Antibody variants against adenosylcobinamide kinase

The target is adenosylcobinamide kinase from Clostridia: MILVTGGSSQGKREFVRQYLGEQDADGFVWTEGEKASWEEFMDGRFCRDFQLFVRRVMEGSAGPSCRERKGLSTDQILEQLLEELLAGPKNRVLVTDEIGCGIVPAEAFERLYREETGRLCCRIAGEAEEVWRVCCGAGMRIK

The starting antibody Fv, with each chain numbered sequentially, is: VH: QVQLVQSGAEVKKPGASVKVSCKAFGYIFTRYVIHWVRQAPGQGLEWVGWINSNNGKTNYAQKFQGRVTMTRDTSISTAYMELSRLRSDDTAVYYCARSKIINYIIDIWGQGTMVTVSS VL: DIQMTQSPSSVSASVGDRVTIACRASESVRFFLNWYQQRPGKAPQLLIYAADSLQSGVPSRFSGSGSGTDFTLTINSLQPEDFATYYCQQDYRLPYTFGGGTKLEIK

This is the structural model for those sequences.
Amino acid sequence: MILVTGGSSQGKREFVRQYLGEQDADGFVWTEGEKASWEEFMDGRFCRDFQLFVRRVMEGSAGPSCRERKGLSTDQILEQLLEELLAGPKNRVLVTDEIGCGIVPAEAFERLYREETGRLCCRIAGEAEEVWRVCCGAGMRIK
Amino acid sequence: QVQLVQSGAEVKKPGASVKVSCKAFGYIFTRYVIHWVRQAPGQGLEWVGWINSNNGKTNYAQKFQGRVTMTRDTSISTAYMELSRLRSDDTAVYYCARSKIINYIIDIWGQGTMVTVSS
Amino acid sequence: DIQMTQSPSSVSASVGDRVTIACRASESVRFFLNWYQQRPGKAPQLLIYAADSLQSGVPSRFSGSGSGTDFTLTINSLQPEDFATYYCQQDYRLPYTFGGGTKLEIK
């Protein structure tokens, strides 16, 4: 797995297209964390907005099939998410916004979301073959 | 049962065109890309191009640019490859194959269509 | 274009043997490397994707390894049905390209 991090609107998508795979911009198909099903997100080669997928899982609007979710806590579902991501193929590219910087949110859910997303990204970075940070369109390999 | 079923063998003269069909069964056609790959007799595999079954966008290997056209009809879950200005070195088995739009891993192949170009 | 080179071009082996097939890319393809089996007169079938991920339904005696430019397909305990030609293929950059194939003949 290759993890690509950086702030919102820093050119992470274009960096991936240019340097980390297929060069055909019109044929390039993203799996989007904002709307992909659990199965689609786990199957995708180029996945973006991982932080939004985590949010949907924590809100209960995304998750494994109903049979698999029955009787599981949010923490157990997030652990399953991580296990399935890390068991996936090595040629996966995962793109996420950095959401752990700046002022700590006042609302309890937003603090938990920030903490859980940060924890998941740290665990992913520990297992990833490559980790990149993108700033202003420039990628810096940090692992 | 997931499968891709191709049209029958074709015999053509140099300068003609051929259109091969590939009908999909047992899966959601618009969630996949259809690749076309050819194999000359006794030779290896050569990628011709792909069509995104959802939006109809294509990508062709440069070698075939200007001679190949790939289309699809989502109402009948069928992809097509047309190759024009045929030459004797276009004699090959032409395979269609699918990959998920989201991962590009080619997992299921059609049975192949023999195209023979002879004078 | 990324050129894929396979070696050997053919190999003869006995049932129960361990067989190794090499694939080299002309430039790094990272882990974007797939392996296919083609039995005589049949379409290719996917064995391994992403260098070392085994396709569903493929026997565990098949394994893949490597990254970057050098890749290996290994068949442990060769079976009679493994008589086929094996192809590597990169899906890192267009156009996708295949190796020249390795024909496995059972003694």
């Amino acid at each position: 797995m290759i993890l690509v991090t950086g702030g919102s609107s820093q050119g992470k998508r274009e960096f991936v297209r240019q340097y980390l795979g297929e060069q055909d911009a019109d044929g390039f198909v993203w799996t989007e964390g904002e709307k992909a099903s659990w199965e689609e997100f786990m199957d995708g080669r180029f996945c973006r907005d991982f932080q939004l997928f985590v949010r949907r899982v924590m809100e209960g609007s995304a998750g494994p099939s109903c049979r698999e979710r029955k009787g599981l806590s949010t923490d157990q579902i997030l652990e399953q998410l991580l296990e399935e991501l890390l068991a996936g193929p090595k040629n996966r590219v995962l793109v996420t916004d950095e959401i752990g910087c700046g002022i700590v949110p006042a609302e309890a859910f937003e603090r938990l979301y920030r903490e859980e997303t940060g924890r998941l990204c740290c665990r992913i970075a520990g297992e990833a073959e490559e980790v990149w940070r993108v700033c202003c369109g420039a990628g810096m390999r940090i692992k | 049962q997931v499968q891709l079923v191709q049209s029958g063998a074709e015999v053509k003269k140099p300068g003609a065109s051929v259109k091969v069909s590939c009908k999909a069964f047992g899966y959601i056609f618009t969630r996949y890309v259809i690749h076309w790959v050819r194999q000359a007799p006794g030779q290896g595999l050569e990628w011709v191009g792909w069509i995104n079954s959802n939006n109809g966008k294509t990508n062709y290997a440069q070698k075939f640019q200007g001679r190949v056209t790939m289309t699809r009809d989502t109402s009948i879950s069928t992809a097509y490859m047309e190759l024009s200005r045929l030459r004797s070195d276009d004699t090959a088995v032409y395979y269609c194959a699918r990959s998920k739009i989201i991962n590009y891993i080619i997992d299921i192949w059609g049975q192949g269509t023999m195209v023979t170009v002879s004078s | 274009d990324i050129q894929m080179t396979q070696s050997p071009s053919s190999v003869s082996a006995s049932v129960g043997d361990r067989v190794t097939i090499a694939c080299r890319a002309s430039e790094s393809v990272r882990f974007f490397l797939n392996w296919y089996q083609q039995r005589p007169g049949k379409a290719p079938q996917l064995l391994i994707y992403a260098a070392d991920s085994l396709q569903s339904g493929v026997p565990s005696r098949f394994s893949g390894s490597g990254s970057g430019t050098d890749f290996t397909l290994t068949i442990n305990s060769l079976q009679p049905e493994d008589f086929a030609t094996y192809y590597c293929q990169q899906d890192y950059r267009l156009p996708y390209t295949f190796g020249g194939g390795t024909k496995l003949e059972i003694k």

Nothing here is measured in an assay; all structures and effects on binding are computed predictions.

The first design swaps heavy-chain Tyr104 to Ile and light-chain Ala50 to Gln, and it is predicted to bind far worse than the parent sequence, initially the starting antibody. Tyr104 hydrogen-bonds to the backbone of target Gly27 and Val29, while Ala50 rests against target Pro89 and Asn91. The variant has no reliable pose, perhaps because Ile lacks the hydroxyl or Gln needs more room.

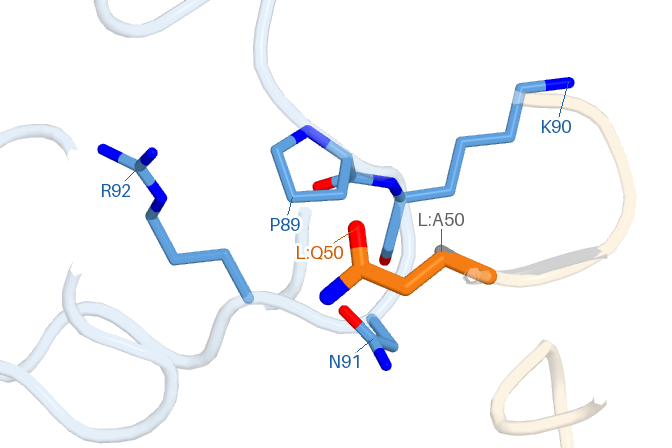
Light-chain Ala50 to Gln is overlaid on the parent pose near target Pro89 and Asn91, with the old side chain gray, the new orange and the target blue. These views use one predicted model apiece and draw its polar contacts as dashes; only those that persist from model to model count as bonds in the text.

The variant with heavy-chain Asn52 to Trp and light-chain Ser53 to Leu is expected to bind much less strongly. The original residues only graze target Val29 and Pro89, respectively. Larger hydrophobic groups may not fit at these margins, though no convincing complex emerges to show a clash.

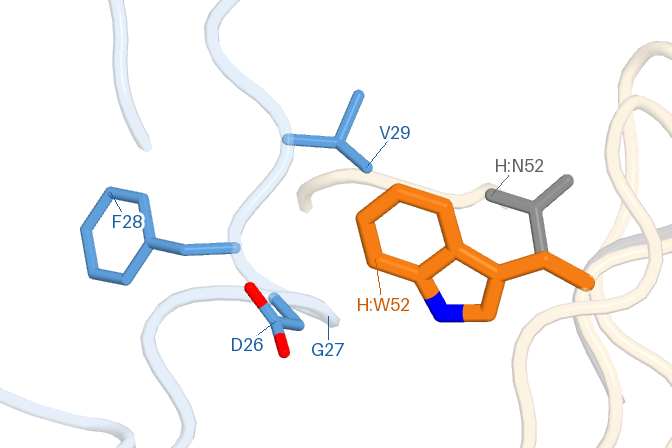
Heavy-chain Asn52 to Trp is overlaid on the parent pose beside target Asp26 through Val29.

With light-chain Asp91 to Trp and Tyr96 to Gln in place, the modelled binder appears to fall far below the parent sequence. Asp91 holds target Arg45 through a salt bridge and a backbone hydrogen bond, and Tyr96 hydrogen-bonds to target Glu22. The new contacts are uncertain, but Trp cannot supply the negative charge.

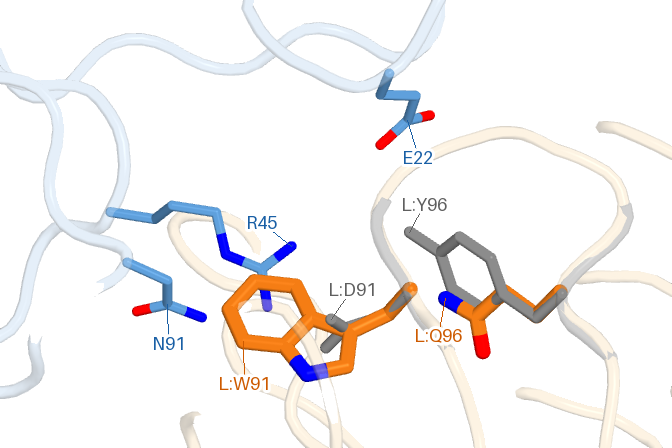
Light-chain Asp91 to Trp and Tyr96 to Gln are overlaid on the parent pose near target Glu22 and Arg45.

In this model, swapping light-chain Asp91 to Val alone leaves the antibody far worse at binding, with no dependable placement on the target. Val is compact but uncharged, which suggests that the salt bridge to target Arg45 matters in its own right.

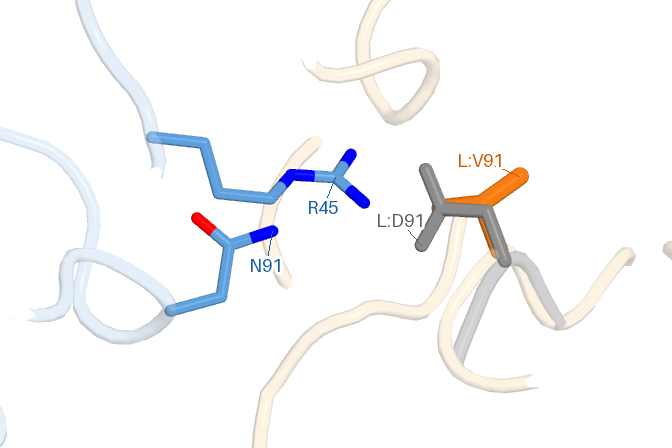
Light-chain Asp91 to Val is overlaid on the parent pose near target Arg45 and Asn91.

The design combining heavy-chain Tyr104 to Ser with light-chain Tyr96 to Arg is predicted to bind less strongly. Ser104 gives up the hydrogen bonds to target Gly27 and Val29 and merely brushes Arg45. Arg96 finds no lasting partner, although its charge might seem to suit target Glu22. Heavy-chain Ile102 also loses contact with target Glu40.

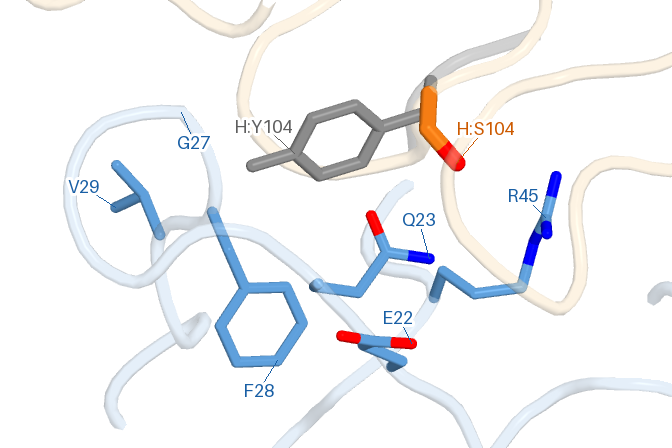
Heavy-chain Tyr104 to Ser is shown with target Gly27, Val29 and Arg45.

With light-chain Phe31 to Leu and Asp52 to Gly, the binder is expected to underperform the parent sequence by a wide margin. Phe31 lies against target Lys90, Asn91 and Glu129, and Asp52 forms a salt bridge with that same lysine. Removing both ring and charge plausibly leaves this loop poorly held, and the pose becomes uncertain.

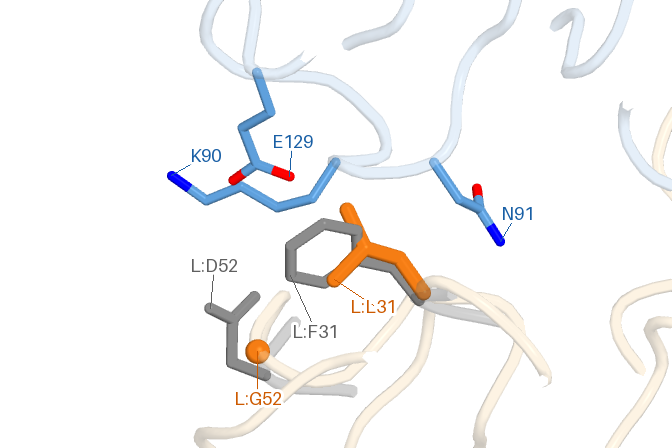
Light-chain Phe31 to Leu and Asp52 to Gly are shown with target Lys90, Asn91 and Glu129.

Swapping light-chain Phe32 to His is predicted to make binding far worse. Phe32 nestles against target Arg45, Phe46 and Asn91. The variant cannot be placed reliably, but a smaller, more polar ring is likely a poor substitute in this packing.

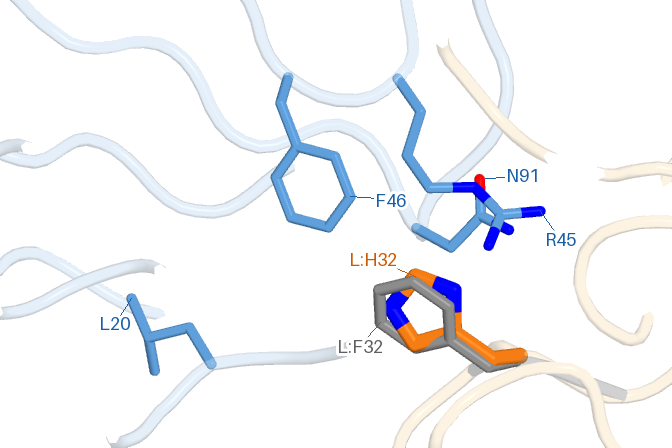
Light-chain Phe32 to His is overlaid on the parent pose near target Arg45, Phe46 and Asn91.

The light-chain Ala50 to Pro variant is predicted to bind more strongly. The compact proline ring keeps the contacts with target Pro89 and Asn91 and adds Lys90. Elsewhere, heavy-chain Val33 and Trp50 now meet target Phe28, and heavy-chain Asn52 hydrogen-bonds to the backbone of target Gly27, so the gain may reflect a broader adjustment of the interface. This design becomes the parent sequence.

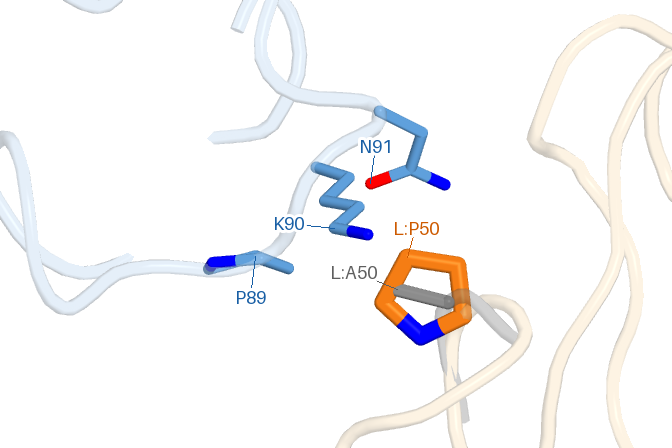
Light-chain Ala50 to Pro is shown with target Pro89, Lys90 and Asn91.

With heavy-chain Ile102 to Glu in place, the modelled binder appears to trail the parent sequence badly. Ile102 sits against target Glu40, Asp43 and Gly44 and pairs its backbone with that of Arg45. A carboxylate would probably be repelled by those two acids, and no trustworthy pose results.

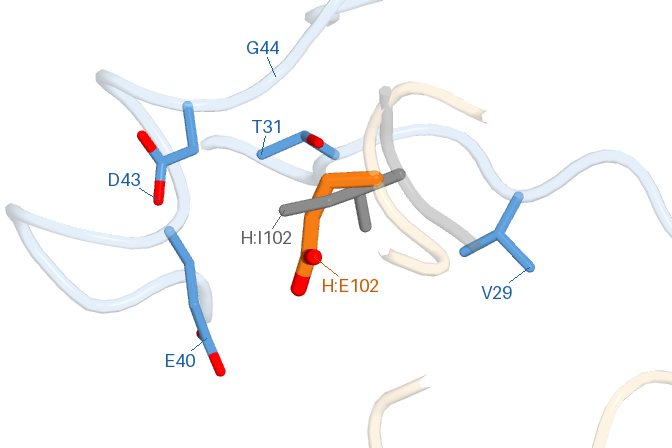
Heavy-chain Ile102 to Glu is shown with target Glu40, Asp43 and Gly44.

In this model, heavy-chain Asn103 to Lys together with light-chain Pro50 to Tyr leaves binding far worse. Asn103 hydrogen-bonds to target Asp43 and, through its backbone, to Arg45, while Pro50 fits against target Pro89 through Asn91. Either larger replacement could crowd its site, but the new arrangement is unresolved.

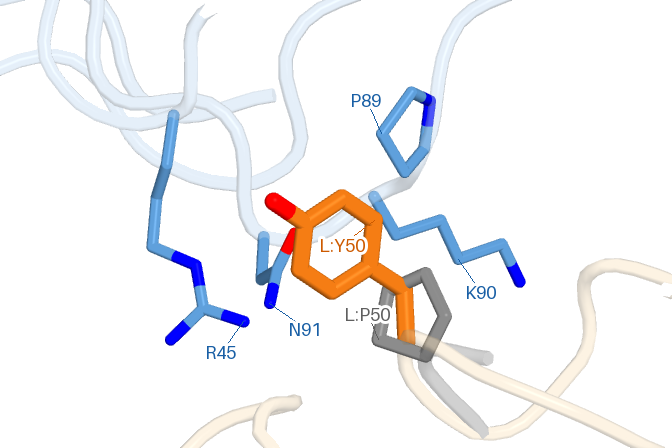
Light-chain Pro50 to Tyr is overlaid on the parent pose near target Pro89, Lys90 and Asn91.

The design with light-chain Asp52 to Ser and Tyr92 to Trp is expected to bind less strongly. Ser52 loses the salt bridge to target Lys90 and hardly reaches it. Trp92 still covers target Leu20 and Gly21 but lacks the tyrosine's hydrogen bonds to target Tyr19 and Gln23. Light-chain Phe32 also parts from target Phe46. Either swap could be responsible.

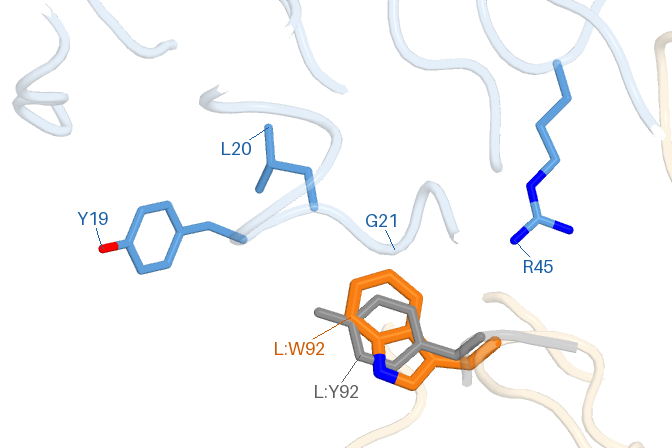
Light-chain Tyr92 to Trp is shown with target Tyr19, Leu20 and Gly21.

With light-chain Val29 to Ile and Pro50 to Ala in place, the binder is predicted to outbind the parent sequence. Ala50 gives up the contact with target Lys90, and neither Val nor Ile at light-chain position 29 touches the target consistently. However, neighbouring Arg30 gains packing against target Glu130, so Ile29 may work indirectly by shaping its own loop. Both swaps pass into the new parent sequence.

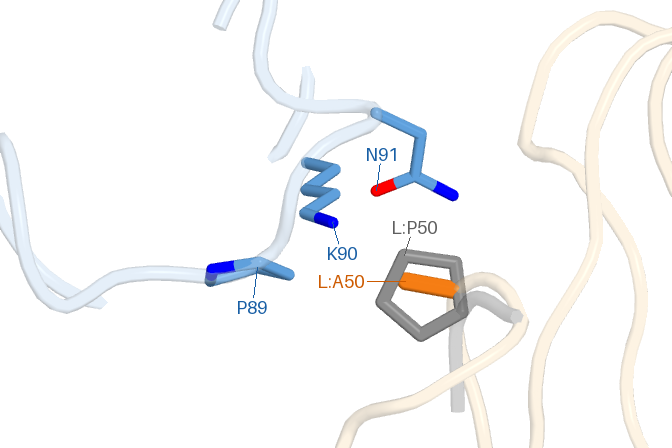
Light-chain Pro50 to Ala is shown with target Pro89, Lys90 and Asn91.

Swapping heavy-chain Asn52 to Glu and light-chain Tyr92 to Phe leaves modelled binding far worse, with no clear pose. Asn52 and Tyr92 hydrogen-bond to the target backbone at Gly27 and Tyr19, respectively. Glu is longer and lacks the amide donor, and Phe lacks the hydroxyl, so both bonds are at risk.

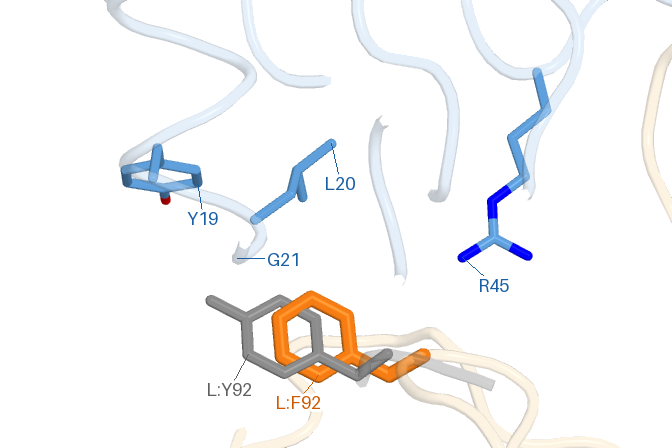
Light-chain Tyr92 to Phe is shown with target Tyr19, Leu20 and Gly21.

The heavy-chain Tyr104 to Val variant is predicted to bind much less strongly. In the current parent sequence, Tyr104 lies against target Phe28, Arg45 and Phe46. Val keeps the first two contacts but not Phe46, and the antibody's hydrogen bonds to target Asp43 and Arg45 rearrange. The reach of the aromatic ring seems important.

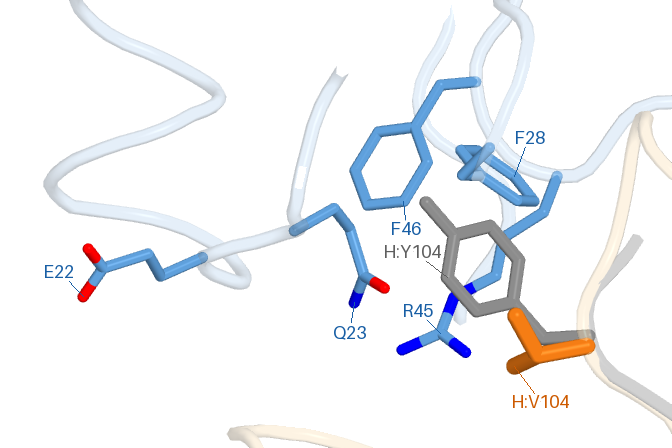
Heavy-chain Tyr104 to Val is shown with target Phe28, Arg45 and Phe46.

With heavy-chain Ile102 to Phe, the modelled binder appears to fall well short of the parent sequence and finds no reliable pose. Phe brings no charge to target Glu40 and Asp43, so repulsion cannot explain both swaps at this position. The site more likely favors the size and branched shape of Ile.

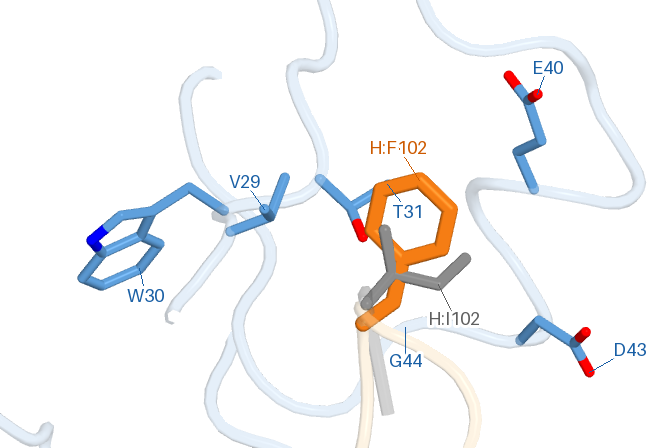
Heavy-chain Ile102 to Phe is shown with target Glu40, Asp43 and Gly44.

In this model, heavy-chain Asn52 to Ser with Tyr104 to Val leaves the antibody far worse at binding. Ser may be too short to bond with target Gly27, though the complex is too uncertain to tell. Val104 is already costly alone, so the effect of Ser52 remains unknown.

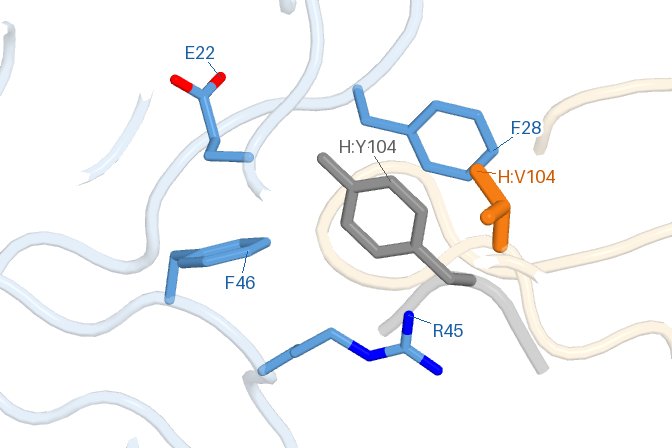
Heavy-chain Tyr104 to Val is overlaid on the parent pose near target Phe28, Arg45 and Phe46.

The heavy-chain Trp50 to Met variant is expected to bind far less strongly. Trp50 covers target Gly27 and Phe28, whereas Met only skims Ala25. Heavy-chain Val33 and Asn52 also lose their hold on that loop, despite new hydrogen bonds from heavy-chain Asn103 and Tyr104 to the target backbone. The broad indole may steady the loop for its neighbours.

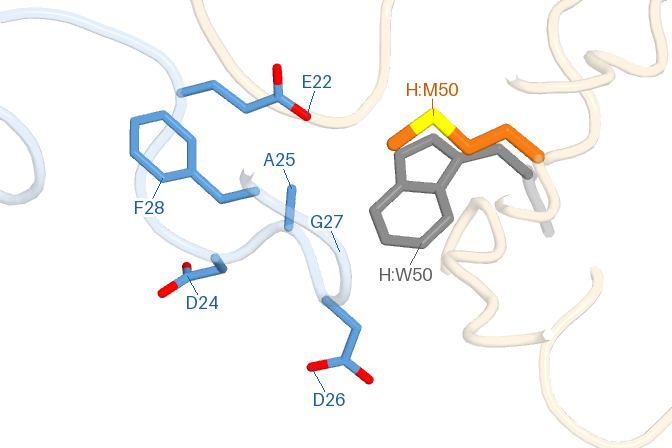
Heavy-chain Trp50 to Met is shown with target Ala25, Gly27 and Phe28.

The best design overall carries light-chain Ile29, with light-chain Ala50 restored: VH: QVQLVQSGAEVKKPGASVKVSCKAFGYIFTRYVIHWVRQAPGQGLEWVGWINSNNGKTNYAQKFQGRVTMTRDTSISTAYMELSRLRSDDTAVYYCARSKIINYIIDIWGQGTMVTVSS VL: DIQMTQSPSSVSASVGDRVTIACRASESIRFFLNWYQQRPGKAPQLLIYAADSLQSGVPSRFSGSGSGTDFTLTINSLQPEDFATYYCQQDYRLPYTFGGGTKLEIK

It is predicted to bind far better than the starting antibody. Light-chain Val29 to Ile is the only net difference, so that gain belongs to this swap, although no direct contact explains it.

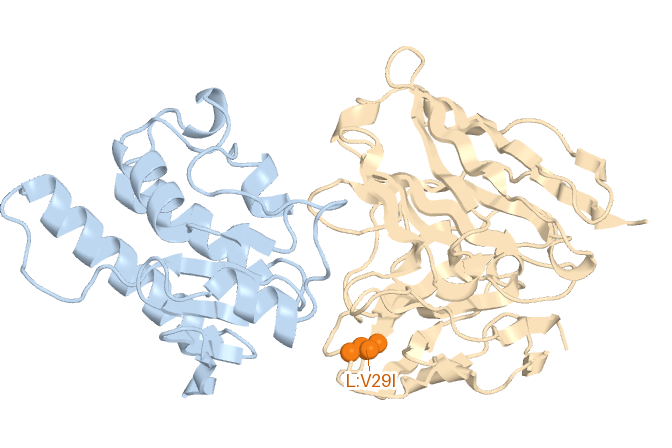
The final complex shows the target in pale blue, the binder in pale orange and light-chain Val29 to Ile as orange spheres.

On the heavy chain, the predictions favor large aromatic residues, Trp50 and Tyr104, around target Phe28, and branched Ile102 against target Glu40 through Gly44. Asn52 and Asn103 add hydrogen bonds, though neither is varied alone. On the light chain, the predictions favor acidic Asp91 and aromatic Phe32 at target Arg45, with Ile29 behind the contact surface. Light-chain position 50 suits a compact residue: Pro improves on Ala alongside Val29 but is untested with Ile29. Paired swaps give weaker support for keeping light-chain Phe31 and Asp52 at target Lys90, and the hydroxyl of light-chain Tyr92 at target Tyr19. The changes to avoid are shrinking the aromatic contacts, removing the acidic partner of target Arg45, and putting charge or extra bulk at heavy-chain position 102.